An arginine on a helix of the target sits at the centre of this site, with a phenylalanine one turn further along. The target is a CheC-like protein domain-containing protein from Thermococcus, possibly just one domain of it, and the binder is a nanobody. All structures and outcomes here are a model's predictions, plausible but untested by experiment.

Target sequence: MRRVNLVRELLEIALRESLAKIDPSGKMELSEFRVISSSDLVIEGLLEGVSLVGFAIGEGPELIMAFDFENSSAIVSRLLKLKKTGILETYDIRDLMESLLREMGNVIAGQFASRLSNIMGYDLLPSVPFPIKTVDQLERILNFLGGGKRLPVFVGLVHDDHGSNLDVYIIPSAGFIEKLAEHPEPFRRTFRRSRGVEYAR

Starting nanobody: QVQLQESGGGLVQPGGSLRLSCAASGSVSSILEMGWYRQAPGKQRELVAAIDRDGTTSYADSVKGRFTISRDNAKNTVYLQMNSLKPEDTAVYYCTALTNDNYEEYWGQGTQVTVSS

Predicted starting complex, target first:
């Protein structure tokens, strides 16, 4: 779909630029950015369980970002090993993973919200983090954002040099998708104006 | 904190009608969406209908055209009008609310709906 692909490109660029701002050395990179349906995300939650940390961006909200560690992350593997040897209790692992996701997610969501604010020309502030712990909760959030209709869910895979591989879910509300799609080039024009102003001086 | 109080369940004949009500109290300004789940014996619960602050409604395919959700904003109450009831609609119906405080769901105590001759 042309409109969804336009939104995907805008959100991917915003995320890449956010990561570059956070880590100019390039050790935190976006290696994959794809689209799934909200139905696919619910199916994943039914099969694998739900353990996400979310951030609402904007007052509506305009979108939700949610974070989880990829199963292959070195951090997850290390924590599971410590649990197996009896060094950590079961709930300690889940609490520690949630705490790390809150910290990493806060930094990424904050910068992403800032870049979206510049693109849209109005303040889009991030919330404090909130856990998404059940498929029922996830389904209700998706139903609310979509007004009862399926939504595109944008999925990024973020790698860092510590092996903290993250799945990043970006879920715009149905209304915000329309706003993003109506302005297909504001992101490119914003970056072009910024670079042009710096060079002209 | 949101509290939900359901009413209106009961026994009804096939083809009959029933109206459920759910009154919200407490932090009602935090509510983003209210709705109804149902759970029949031995089955998973399912989202039946929902209505958000803007009045946007959604329905499960199994109840479209027969059930109508509506909201009275002045009373912080949602209604589920259930028409053309079938034995398959027999379940415990739970009122729910999704809030903007941690995106938590709040649940009522449930009300039994039985469709039987």
């Amino acid at each position: 779909m042309r409109r969804v692909n336009l939104v995907r490109e805008l959100l991917e660029i915003a995320l890449r630029e956010s990561l570059a701002k956070i880590d100019p050395s390039g050790k935190m990179e976006l290696s994959e950015f794809r689209v799934i349906s909200s139905s696919d995300l619910v199916i994943e939650g039914l099969l694998e369980g739900v353990s996400l940390v979310g951030f609402a961006i904007g007052e509506g909200p305009e979108l939700i970002m949610a974070f989880d560690f990829e199963n292959s992350s070195a951090i997850v593997s290390r924590l599971l090993k410590l649990k197996k040897t009896g060094i950590l209790e079961t709930y300690d692992i889940r609490d520690l993973m949630e705490s790390l996701l809150r910290e990493m997610g806060n930094v990424i969501a904050g910068q992403f919200a800032s870049r979206l604010s510049n693109i849209m020309g109005y303040d889009l502030l991030p919330s404090v983090p909130f856990p998404i712990k059940t498929v029922d909760q996830l389904e209700r959030i998706l139903n609310f954002l979509g007004g009862g209709k399926r939504l595109p869910v944008f999925v990024g895979l973020v790698h860092d040099d510590h092996g903290s591989n993250l799945d990043v879910y970006i879920i715009p509300s149905a209304g915000f998708i329309e706003k993003l799609a109506e302005h297909p080039e504001p992101f490119r024009r914003t970056f072009r104006r910024s670079r042009g102003v710096e060079y002209a001086r | 904190q949101v509290q939900l109080q359901e009413s209106g369940g009961g026994l009804v004949q096939p083809g009959g009608s029933l109206r459920l009500s759910c009154a919200a109290s407490g932090s009602v300004s935090s509510i983003l969406e209210m709705g109804w789940y149902r759970q029949a014996p031995g089955k998973q619960r399912e989202l039946v209908a929902a209505i958000d602050r803007d009045g946007t409604t959604s329905y499960a395919d199994s109840v479209k055209g027969r059930f109508t959700i509506s909201r009275d904003n002045a009373k912080n109450t949602v209604y589920l009008q259930m028409n053309s009831l079938k034995p398959e609609d027999t379940a415990v119906y739970y009122c729910t609310a999704l809030t903007n405080d941690n995106y938590e769901e709040y649940w009522g105590q449930g009300t039994q709906v039985t469709v039987s001759s």

Numbering runs sequentially along each chain, not by an antibody scheme. The arginine is target R140, which forms salt bridges with binder E33 and E105 and a hydrogen bond with binder T96. The phenylalanine, target F144, touches binder L32, E33, D52 and L98. Each variant is made from, and compared with, the best design so far, called the template.

## Variant 1: S58Y

S58Y scores far below the template. Binder S58, in CDR2, hydrogen-bonds to target N143 and lies against target G148. With tyrosine there, the model cannot place the binder reliably, so no new contacts can be read. A bulky ring probably fits poorly where a small hydroxyl sits so close to the target.

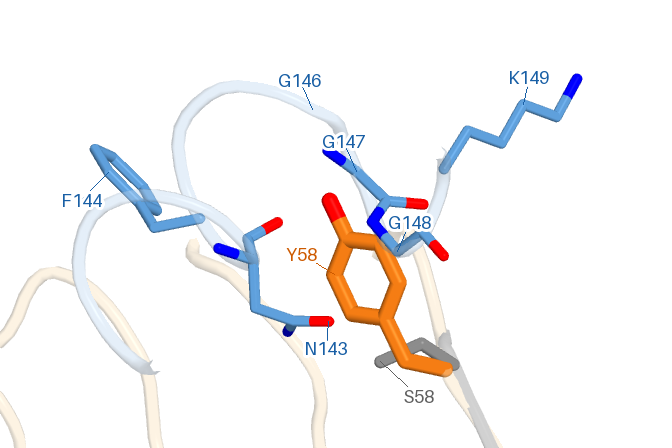
S58Y laid onto the template's pose near target N143, G147 and G148, with the old side chain gray, the new one orange and target residues blue. In every panel, a dashed line is a polar contact in that particular model; a bond that most other predictions lack is treated as absent in the text.

## Variant 2: E33Y and T57Y

E33Y with T57Y is predicted to destabilize the complex greatly. Binder E33, in CDR1, pairs with target R140, hydrogen-bonds to N143 and touches F144, while binder T57 only grazes target G147. The variant's pose is uncertain. Crowding at position 33 is plausible, but either tyrosine could be responsible.

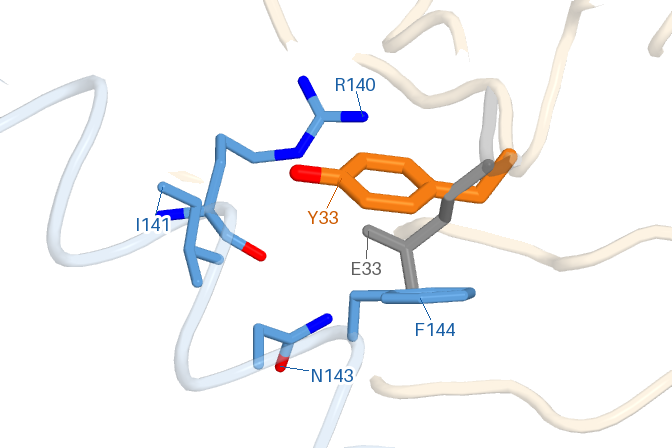
E33Y laid onto the template's pose, with target R140, I141, N143 and F144.

## Variant 3: G35V and T96K

The pair G35V and T96K comes out far behind in the prediction. Binder G35 lies at the edge of contact with target R140, and binder T96 hydrogen-bonds to it. No dependable pose emerges. Valine adds bulk and lysine brings positive charge near the arginine, and either might disturb it.

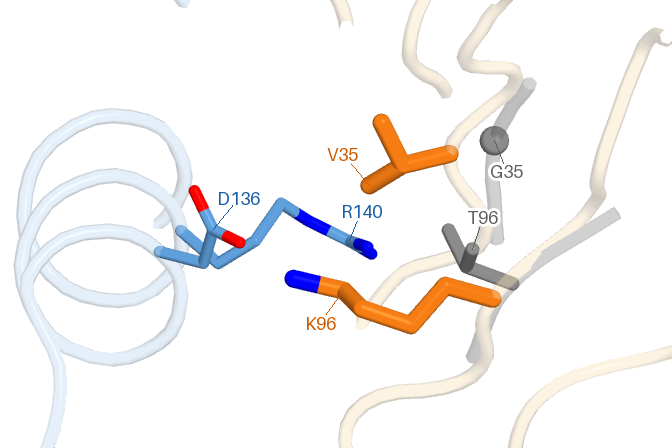
T96K and G35V laid onto the template's pose, with target D136 and R140.

## Variant 4: L32R, E33G and L98W

With L32R, E33G and L98W, the nanobody is expected to be a much weaker binder. All three original residues touch target F144, and L98, in CDR3, also rests against target R140 and I141. The replacements add a charge, remove a side chain and enlarge another around the same ring. The model finds no convincing arrangement, and their effects cannot be separated.

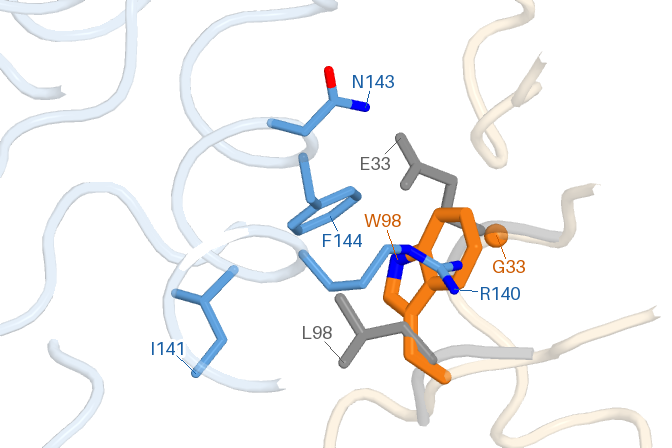
L98W and E33G laid onto the template's pose, with target R140, I141, N143 and F144.

## Variant 5: G35S, A50N and L98Q

G35S, A50N and L98Q together score well below the template. Binder G35 and A50 only brush target R140 and N143, respectively, whereas L98 fills a largely nonpolar spot by I141 and F144. The new pose is unreliable. Glutamine's polar amide may suit that spot poorly, though the other replacements could contribute.

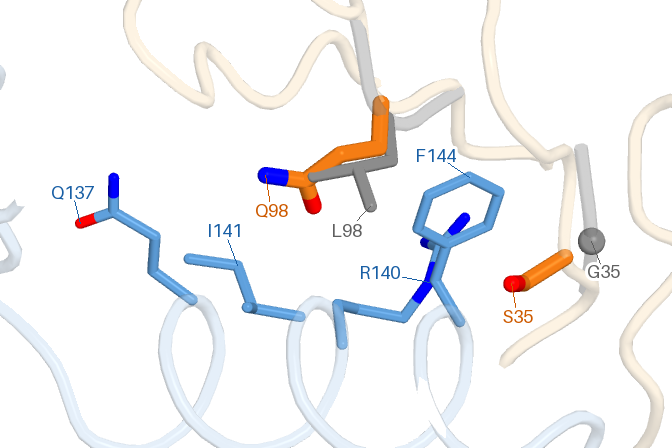
L98Q and G35S laid onto the template's pose, with target Q137, R140, I141 and F144.

## Variant 6: T96I and E105D

Combining T96I and E105D is predicted to destabilize the complex severely. Both CDR3 residues engage target R140 in the template. Isoleucine lacks threonine's hydrogen-bonding hydroxyl, and aspartate has a shorter reach than glutamate. Altering both partners together may leave the arginine poorly held, but there is no trustworthy pose to check.

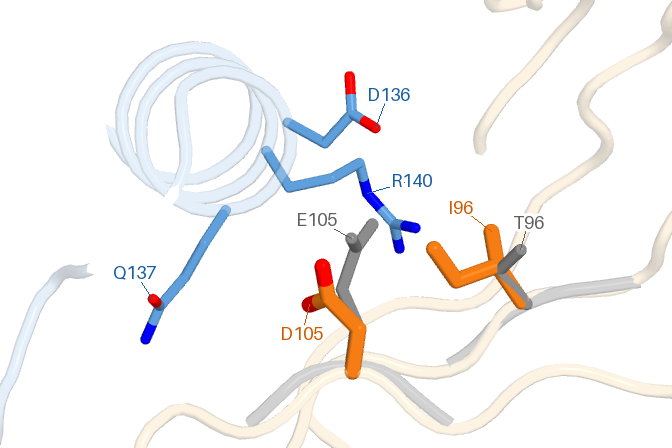
E105D and T96I laid onto the template's pose, with target D136, Q137 and R140.

## Variant 7: L32I

L32I falls far behind in the prediction. Binder L32 leans against target F144, and with isoleucine the model no longer settles on a pose. The two side chains have the same size and similar hydrophobicity, but isoleucine branches nearer the backbone. Shape therefore seems to matter here, either for meeting the ring or for the conformation of CDR1.

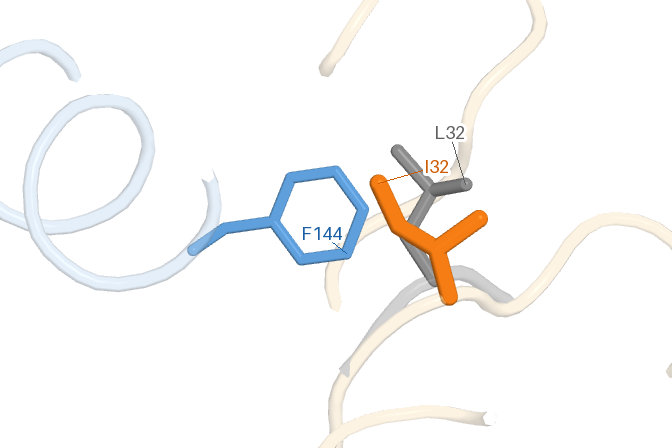
L32I laid onto the template's pose, beside target F144.

## Variant 8: E33D and N102K

The variant carrying E33D and N102K is expected to be a far weaker binder. Aspartate keeps the charge of binder E33 but may not reproduce its contacts with target R140 and N143. Lysine adds a long, charged side chain where binder N102 meets target F130. With the pose unresolved, neither can be singled out.

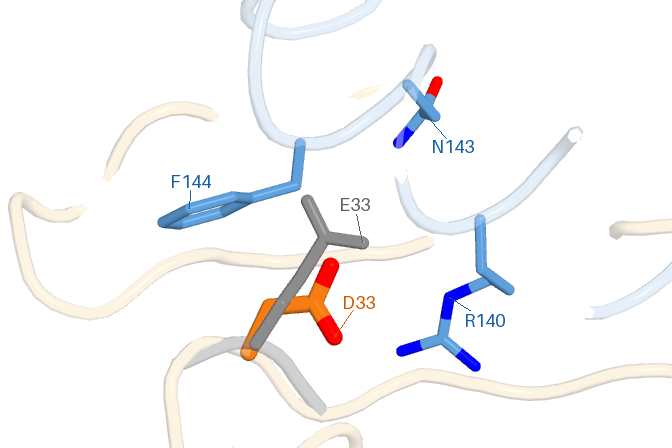
E33D laid onto the template's pose, with target R140, N143 and F144.

## Variant 9: E33S and Y103M

E33S with Y103M scores above the template. Binder S33 gives up the salt bridge to target R140 and the hydrogen bond to N143, but still hydrogen-bonds to R140 and touches F144. In CDR3, M103 keeps the tyrosine's contacts with target I64, F130 and I141, while losing A56 and a backbone hydrogen bond to Q137. Binder T96 also loses its bond to R140, and L98 its contact with I141.

These losses do not explain the gain, although flexible methionine may fit the hydrophobic patch more comfortably. An acid at position 33 is evidently dispensable here. Both replacements enter the template.

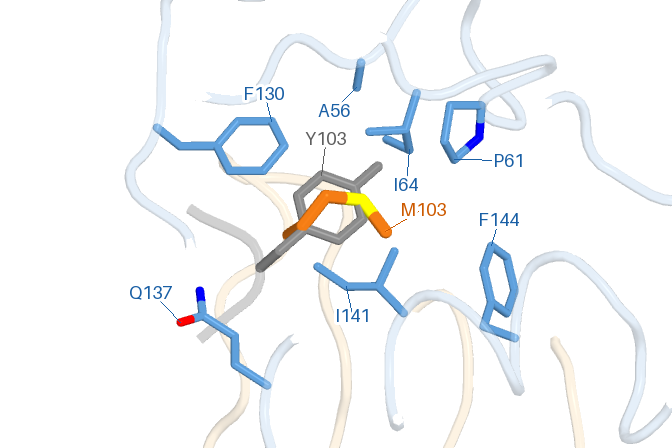
Y103M among target residues including I64, F130, Q137 and I141.

## Variant 10: E104A

E104A is predicted to stabilize the complex. Neither glutamate nor alanine at this CDR3 position makes a lasting contact with the target, so contacts offer no explanation. Removing the charge might ease repulsion from acidic target residues or alter the loop's preferred shape. A104 is carried forward.

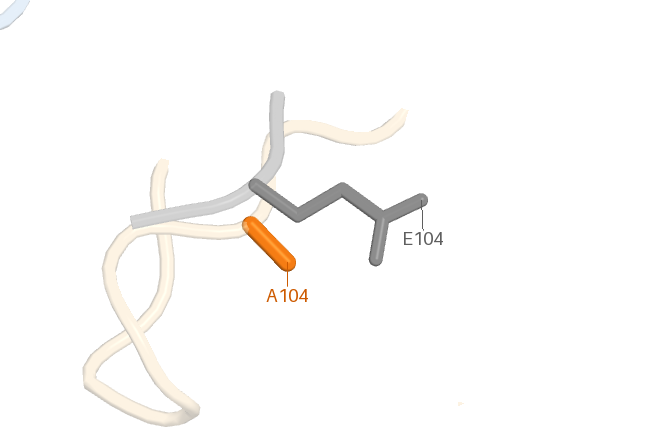
E104A, with no target residue close enough to be drawn.

## Variant 11: L32F, D52T and N102S

L32F, D52T and N102S leave the design far behind in the prediction. In the template, binder L32 and D52 flank target F144, and N102 meets target F130. The variant cannot be placed with confidence. A larger ring at position 32 fits the sensitivity to shape suggested by L32I, but is not tested alone.

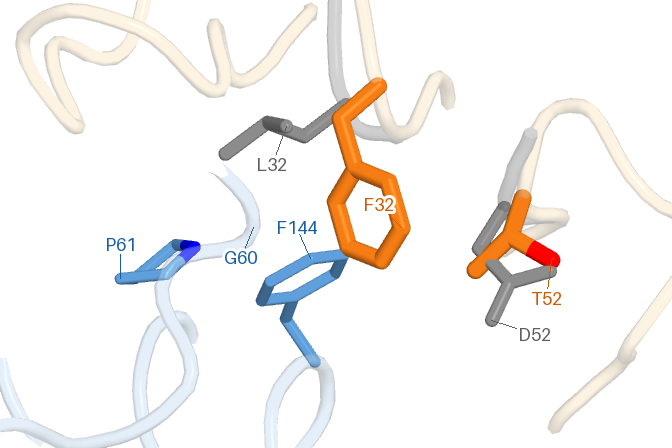
L32F and D52T laid onto the template's pose, with target G60, P61 and F144.

## Variant 12: N100K, D101E and E105D

With N100K, D101E and E105D, all in CDR3, the nanobody is expected to be a stronger binder. Binder N100 hardly reaches target E59, whereas K100 lies along that loop residue, forms a salt bridge with it and hydrogen-bonds to its backbone. Position 101 has no persistent contact before or after. D105 gives up the salt bridge to target R140 and rests against Q137.

Elsewhere, binder Y37 gains a hydrogen bond to target E139, T96 regains its bond to R140, and L98 touches I141 again. Binder S33 loses contact with F144, and L47 with R140. The new charge pair is an attractive explanation, though no replacement is isolated. E105D, part of a large drop in variant 6, is acceptable in this setting. All three join the template.

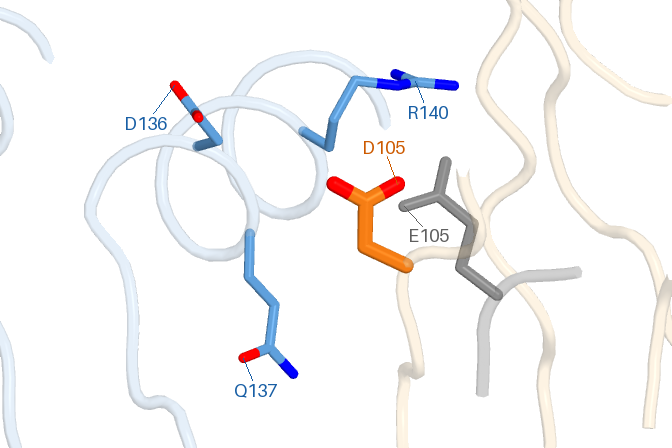
E105D beside target D136, Q137 and R140.

## Variant 13: S58K

S58K scores far below the template. Lysine touches target G147 but loses serine's hydrogen bond to N143 and contact with G148. Binder Y37 switches its hydrogen bond from target E139 to N143, L47 leaves N143, T56 leaves G147, and S33 regains F144. The long side chain seems to shift the interface. Together with S58Y, this suggests that position 58 needs a small residue able to bond to N143.

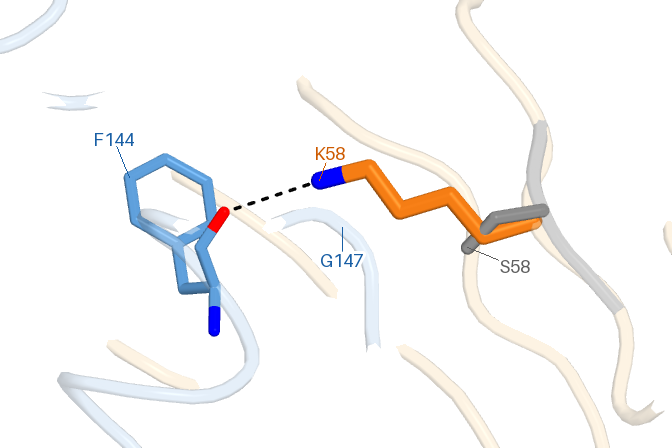
S58K near target F144 and G147, with the old binder laid onto the new pose.

## Variant 14: L98S

L98S is predicted to destabilize the complex sharply. Binder L98 nestles among target R140, I141 and F144, and with serine no reliable pose remains. A small polar side chain probably leaves this nonpolar surface uncovered. The large drops in the variants containing L98W and L98Q are consistent with a need for both leucine's size and its hydrophobicity.

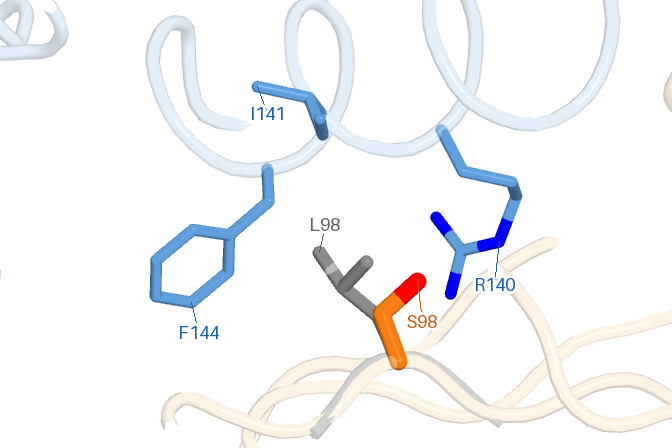
L98S laid onto the template's pose, with target R140, I141 and F144.

## Variant 15: M34T, N102L and A104S

The combination of M34T, N102L and A104S comes out behind in the prediction. Binder position 34 stays marginal to target R140, and position 104 loses a faint contact with Q137. L102, though more hydrophobic than asparagine, only skims target F130. The unchanged binder K100 loses all its contacts with target E59, which suggests that CDR3 has moved, although the responsible replacement is unclear.

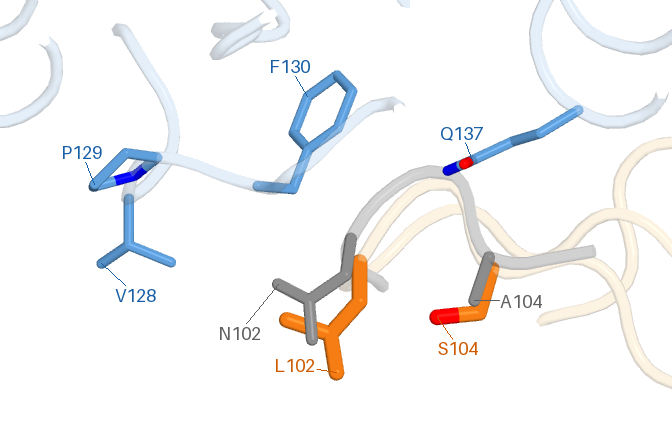
N102L and A104S, with target V128, P129, F130 and Q137.

## Variant 16: L32N and K100F

L32N with K100F is expected to make a much weaker binder. Asparagine puts a polar group where binder L32 meets target F144, and phenylalanine cannot form the salt bridge that K100 makes with target E59. The pose is uncertain, and L32N, K100F or both could account for the drop.

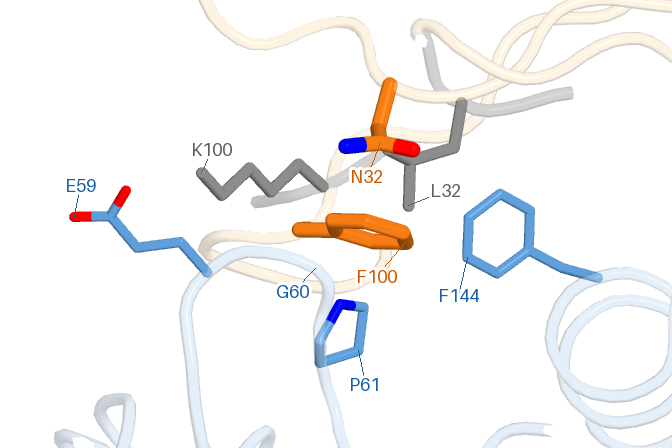
K100F and L32N, with target E59, G60, P61 and F144.

## What the target wants

The best design is variant 12, carrying E33S, N100K, D101E, Y103M, E104A and E105D. It scores far above the starting nanobody, and its interface is predicted with confidence.

Final nanobody: QVQLQESGGGLVQPGGSLRLSCAASGSVSSILSMGWYRQAPGKQRELVAAIDRDGTTSYADSVKGRFTISRDNAKNTVYLQMNSLKPEDTAVYYCTALTKENMADYWGQGTQVTVSS

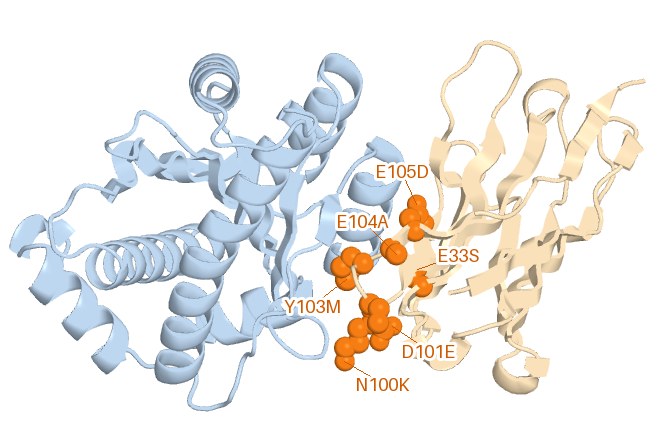
The final complex, with the target pale blue, the binder pale orange and side chains that differ from the start as orange spheres.

The predictions favor a closely fitted nonpolar core, with leucines at binder positions 32 and 98 against target F144, and a hydrophobic side chain such as M103 among target P61, I64, F130 and I141. Target R140 takes hydrogen bonds from the small polar residues S33 and T96 and needs no salt bridge in the best design. Binder S58 supplies a compact partner for target N143.

At the edges, the favored design pairs binder K100 with target E59, while framework R45 pairs with target D136 and Y37 hydrogen-bonds to E139. Alanine is preferred to glutamate at binder position 104.

The clearest things to avoid are long or bulky side chains at position 58, a small polar residue at 98, and even the conservative change to isoleucine at 32. Added bulk or positive charge near target R140 also looks unfavorable, though that evidence comes only from combined replacements.